The GCN5-like N-acetyltransferase from Paenibacillus posed a problem of mixed chemistry. Across the helices and strands of this site, aromatic and aliphatic side chains lay among polar groups, so a binder had to cover greasy surface without burying hydrogen-bonding groups unpaired.

Target sequence: MRMEPVRPEDEALLYSLYAGSRQEELDTWGWEPQARDLFLSMQYRLQQQSYRSQYPESDHRIIVHEEQRVGHVRIDRSGDDLRLVDLSLLPAWRGRGIGTQLLRELQMEAGAAGRCIRLSVLEGSPAARLYERLGFETVGQPSVYHQMRWKP

Starting nanobody, the initial lead: QVQLQESGGGLVQPGGSLRLSCAASGFTFSGFDMSWVRQAPGKGLEVVSDIDHSGNIAYYADSVRGRFTISRDNAKNTLYLQMNSLKPEDTAVYYCAKAGGGPLGGFSLYRGPGTQVTVSS

All structures and outcomes here were computed, not measured, and real binding may differ. Substitutions were made only in the nanobody, and numbering ran sequentially along each chain.

The isoleucine 57 to tyrosine variant's predicted affinity sank below the current lead's. In CDR2, Ile57 had rested against target Gln49. The variant could not be placed reliably, so poor accommodation of the larger ring was only a possible explanation.

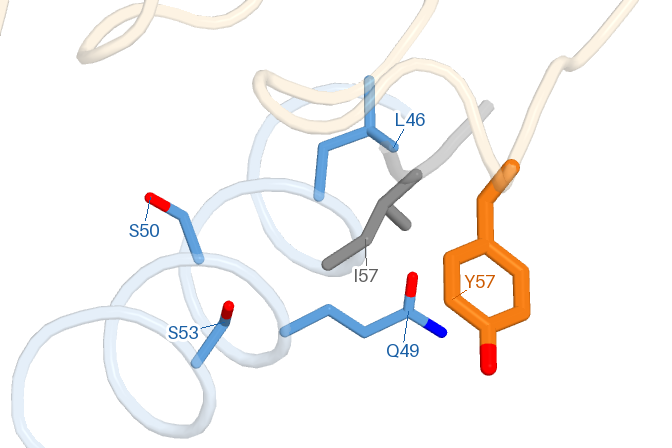
Isoleucine 57 to tyrosine, with the old side chain gray, the new one orange and target Leu46, Gln49, Ser50 and Ser53 blue. Dashes in these pictures mark polar contacts in a single prediction; the text counts only contacts that most of the models share.

Substituting isoleucine 51 to valine and aspartate 52 to leucine reduced modelled affinity. In CDR2, Asp52 had leaned on target Leu46, which Ile51 only grazed. Leucine might have seemed a natural partner there, but no dependable structure emerged to explain the loss.

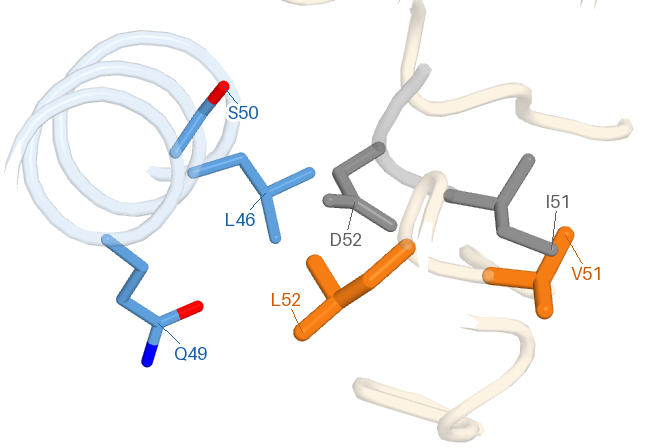
Isoleucine 51 to valine and aspartate 52 to leucine, with target Leu46, Gln49 and Ser50.

The binder bearing isoleucine 57 to leucine and glycine 100 to valine was predicted to stick worse than the current lead. Ile57 had met target Gln49, while Gly100 in CDR3 had brushed target Arg22 and Tyr145. The new arrangement was uncertain, and neither substitution could be blamed alone.

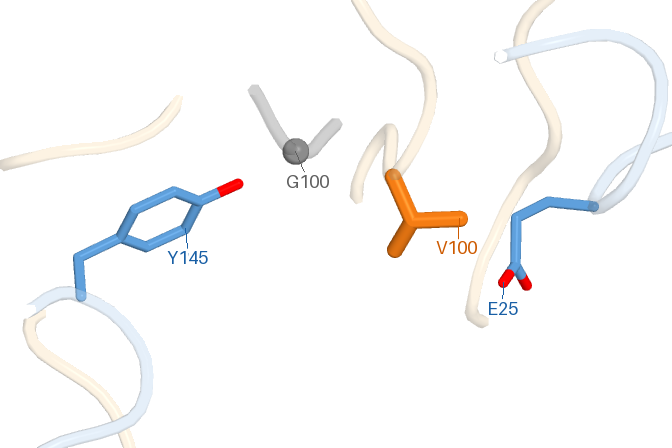
Glycine 100 to valine, laid onto the earlier pose beside target Glu25 and Tyr145.

Next came glycine 102 to arginine with leucine 104 to glutamine, which greatly improved computed binding. In CDR3, Arg102 took over from Gly101 in making a backbone hydrogen bond to target Tyr145. Leu104 had paired backbones with target Leu87 and touched target Ala127 and Tyr131. Gln104 instead paired backbones with target Leu122 and hydrogen-bonded to the target's Leu84 backbone and Tyr131. The loop had apparently reseated, and this variant became the current lead.

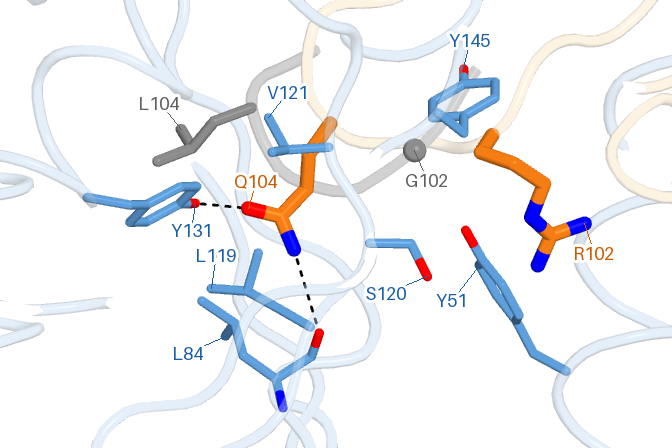
Glycine 102 to arginine and leucine 104 to glutamine, with target Leu84, Tyr131 and Tyr145.

With proline 103 to valine and glycine 106 to leucine, expected affinity fell far below the current lead's. Pro103 had lain against target Tyr51, and Gly106 had skimmed target Leu122 and Tyr145. No trustworthy pose resulted; replacing both a proline and a glycine may have disturbed the shape of CDR3.

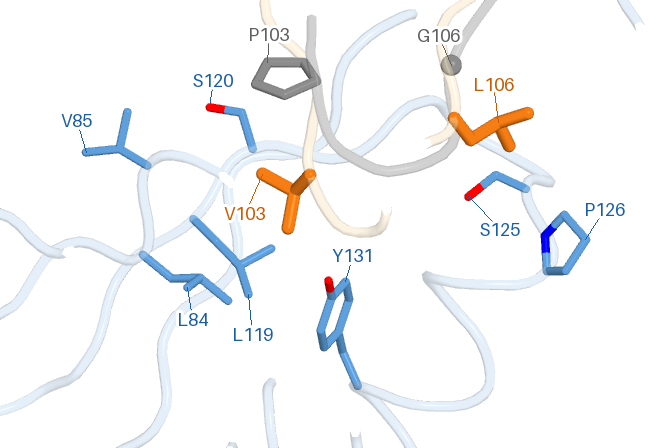
Proline 103 to valine and glycine 106 to leucine, with target Leu84, Ser120 and Tyr131.

The phenylalanine 32 to glycine and glycine 101 to phenylalanine substitutions sharply reduced predicted affinity. The CDR1 ring that had covered target Tyr145 was gone, and bulk appeared where Gly101 had lightly touched target Arg22 and Gln47. Either could have hurt, but the complex was too uncertain to tell.

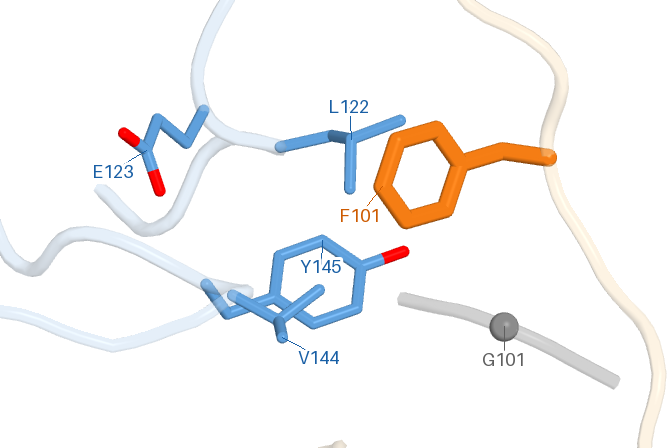
Glycine 101 to phenylalanine, laid onto the earlier pose near target Leu122, Val144 and Tyr145.

The binder carrying arginine 102 to glycine and glutamine 104 to alanine was expected to stick far worse than the current lead. The replaced residues had hydrogen-bonded to target Tyr145, Leu84, Leu122 and Tyr131. No clear binding mode remained, perhaps because the trimmed loop had lost its anchoring.

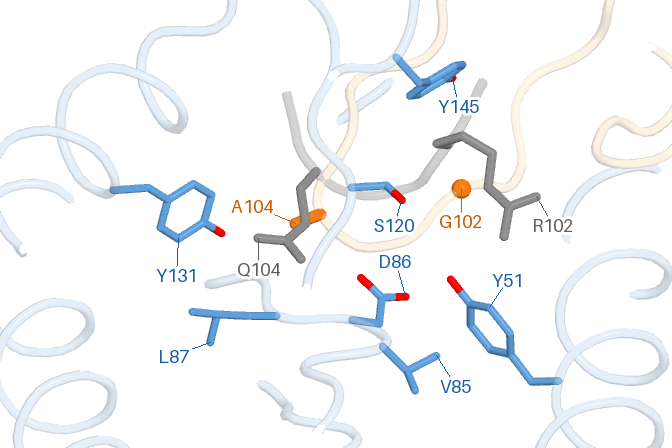
Arginine 102 to glycine and glutamine 104 to alanine, with target Tyr51, Tyr131 and Tyr145.

Another variant paired arginine 102 to glycine with phenylalanine 107 to valine, which greatly worsened modelled binding. Phe107 had made only glancing contact with target Glu25 and Leu122. Glycine could in principle have kept Arg102's backbone bond to target Tyr145, but might have loosened the loop; the new contacts were unresolved.

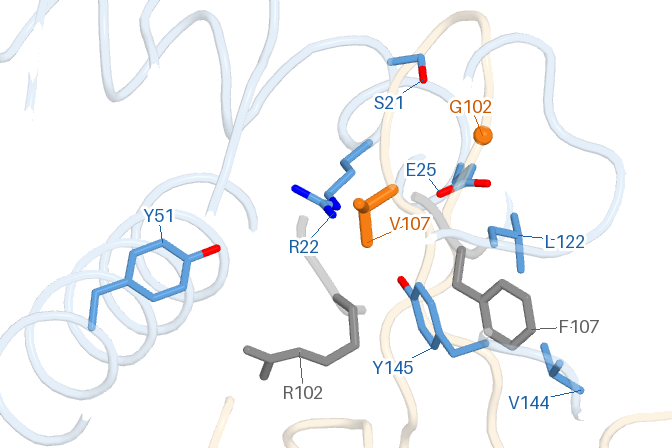
Arginine 102 to glycine and phenylalanine 107 to valine, laid onto the earlier pose near target Glu25, Leu122 and Tyr145.

The glycine 31 to leucine variant's computed affinity dropped below the current lead's. This CDR1 position had lacked a steady partner, and leucine scarcely reached target Gln147. Farther off, binder Gln104 gained contacts with target Val85 and Leu87 but lost its hydrogen bond to target Tyr131, possibly a poor exchange.

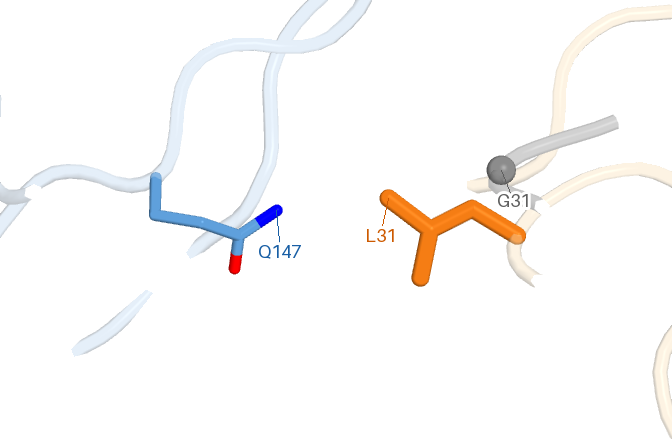
Glycine 31 to leucine, with target Gln147.

Substituting aspartate 33 to threonine and arginine 102 to glycine cut predicted affinity severely. Asp33 in CDR1 had sat against target Leu46, and Arg102 had bonded to target Tyr145. The variant found no convincing placement. Repeated losses cast suspicion on removing Arg102, though each involved a second substitution.

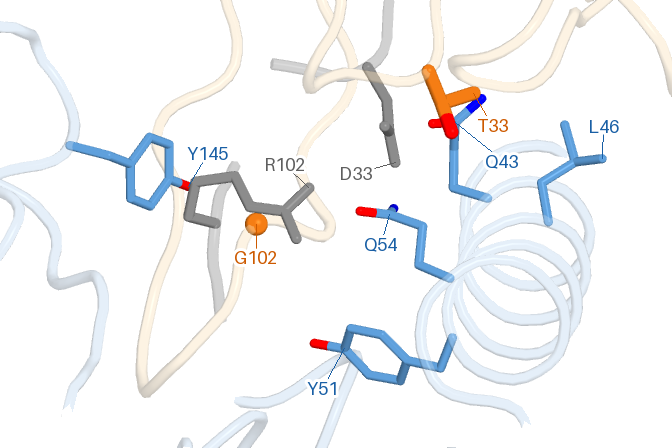
Aspartate 33 to threonine and arginine 102 to glycine, with target Leu46, Tyr51 and Tyr145.

The binder bearing leucine 109 to tyrosine was modelled as sticking far worse than the current lead. Leu109 in CDR3 had nestled among target Arg22, Leu26 and Trp29, with a backbone hydrogen bond to target Glu25. Tyrosine's hydroxyl may have suited this largely greasy patch poorly, although no reliable geometry showed it.

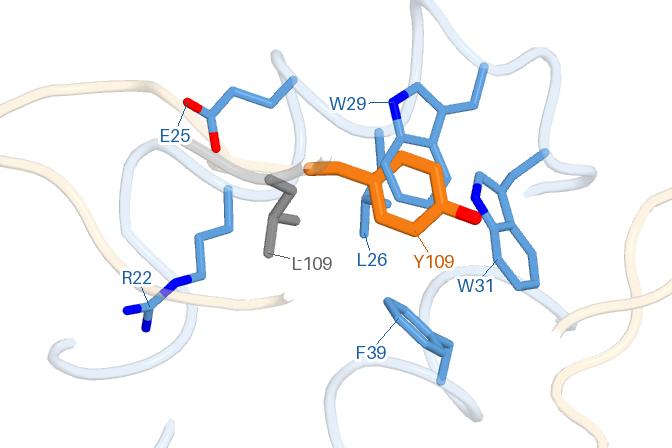
Leucine 109 to tyrosine, laid onto the earlier pose beside target Glu25, Leu26 and Trp29.

Then came proline 103 to glycine with glutamine 104 to phenylalanine, which improved expected binding. Pro103's contact with target Tyr51 and glutamine's side-chain hydrogen bonds were lost. In return, Phe104 settled among target Leu84, Asp86, Leu87, Leu119, Val121 and Tyr131 and paired backbones with target Ser120 as well as Leu122. Binder Gly106 added a backbone bond to target Tyr145. Glycine's flexibility may have let the ring enter this mostly hydrophobic pocket. Both substitutions were carried forward.

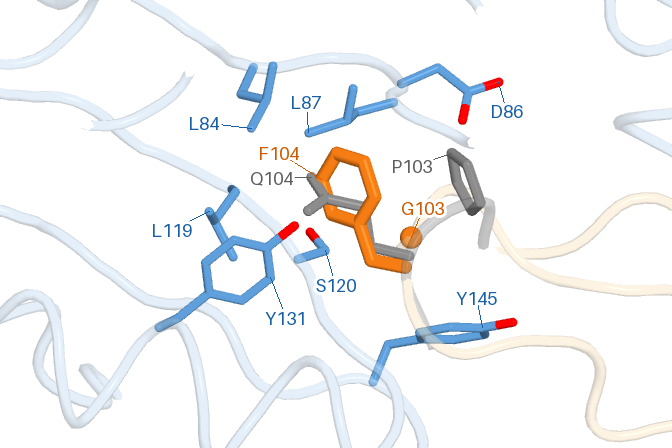
Proline 103 to glycine and glutamine 104 to phenylalanine, with target Leu84, Leu87, Leu119 and Tyr131.

The phenylalanine 107 to tyrosine variant's predicted affinity sank far below the current lead's. The ring still lay against target Arg22 and now reached target Tyr18, so the contacts did not explain the drop. Stripping water from the added hydroxyl was one conceivable cost.

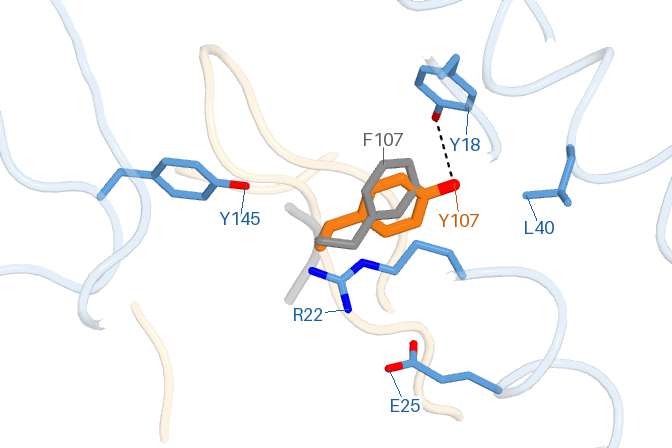
Phenylalanine 107 to tyrosine, with target Tyr18, Arg22 and Glu25.

The phenylalanine 104 to leucine substitution enhanced modelled affinity and was kept. Leucine retained the same pocket partners and backbone bonds, suggesting that the smaller side chain simply fitted more comfortably. The starting design had also carried Leu104, but seated differently, with other residues at 102 and 103.

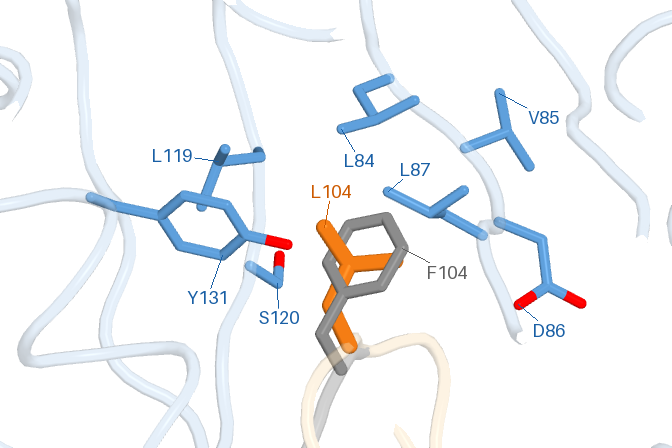
Phenylalanine 104 to leucine, with target Leu84, Leu87, Leu119 and Tyr131.

The binder with tyrosine 59 to isoleucine and leucine 104 to aspartate was predicted to stick worse than the current lead. Ile59 in CDR2 kept tyrosine's contacts with target Met42, Arg45 and Leu46. Asp104 held only target Tyr131 and the backbone bond to target Ser120, hinting that a charge was unwelcome among the pocket's leucines and near target Asp86.

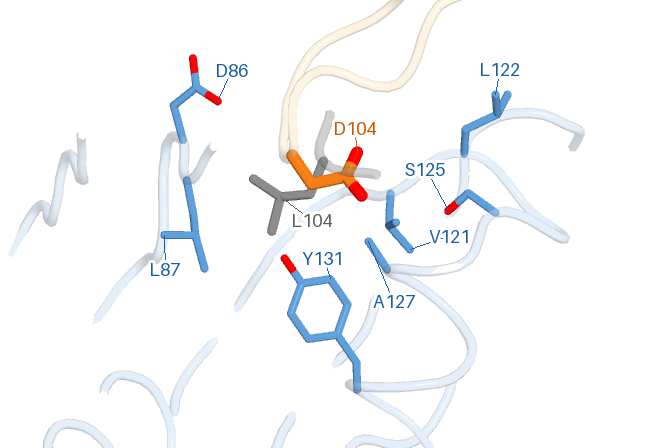
Leucine 104 to aspartate, with target Asp86, Leu87, Val121 and Tyr131.

Next was leucine 109 to phenylalanine, which left computed binding about level and was not kept. The ring retained target Glu25, Leu26 and Trp29 and added target Arg22, Phe39 and Leu40. Binder Arg102 and Phe107 also gained contacts, but binder Ser35 lost its hydrogen bond to target Gln43, perhaps offsetting them. Tolerance of this ring pointed to the hydroxyl as tyrosine's earlier problem here.

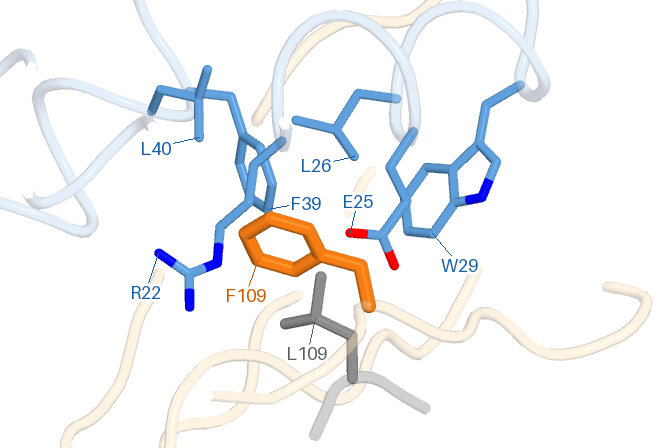
Leucine 109 to phenylalanine, with target Leu26, Trp29, Phe39 and Leu40.

With arginine 102 to glycine and leucine 104 to serine, expected affinity fell far below the current lead's. Arg102 had by now been hydrogen-bonding to target Ser50, while Leu104 filled the pocket. Such small replacements could plausibly do neither job, and the complex could not be modelled with confidence.

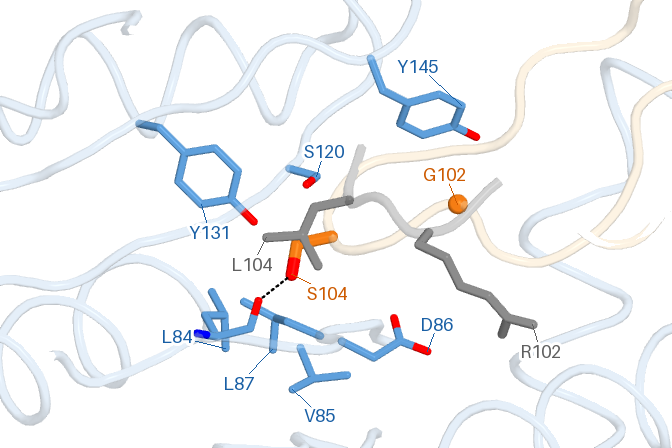
Arginine 102 to glycine and leucine 104 to serine, with target Leu84, Leu87 and Tyr131.

The best design overall was the lead produced by phenylalanine 104 to leucine. It differed from the start only by glycine 102 to arginine and proline 103 to glycine, yet was predicted to bind far better, with a confidently modelled interface.

Final sequence: QVQLQESGGGLVQPGGSLRLSCAASGFTFSGFDMSWVRQAPGKGLEVVSDIDHSGNIAYYADSVRGRFTISRDNAKNTLYLQMNSLKPEDTAVYYCAKAGGRGLGGFSLYRGPGTQVTVSS

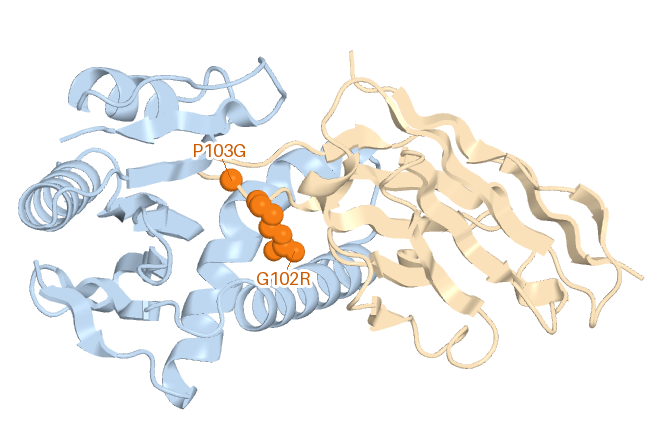
The whole final complex, with the target pale blue, the binder pale orange and side chains differing from the start as orange spheres.

Taken together, the predictions favored a CDR3 that paired its backbone with target Ser120 and Leu122 and set a hydrophobic side chain at 104 into the adjoining pocket, leucine in preference to phenylalanine. Arginine at 102 and glycine at 103 accompanied that fit, though neither was tested alone. Against the target helix bearing Arg22 and Trp29, they favored phenylalanine at binder position 107 and leucine or phenylalanine at 109.

Elsewhere, the favored binder kept aromatic Phe32 on target Tyr145, Ile57 and Tyr59 along target Leu46, and polar Ser35, Asp50, Asp52 and His53 hydrogen-bonding across target Gln43, Ser50 and Gln54. Its nonpolar framework residues Val37, Leu45 and Val47, never varied, covered the patch around target Trp31 and Phe39. The predictions disfavored tyrosine at binder positions 57, 107 and 109 and leucine at 31. On the weaker evidence of paired substitutions, they also disfavored losing Arg102, adding bulk at Gly100, Gly101 or Gly106, and placing a small or acidic residue at 104.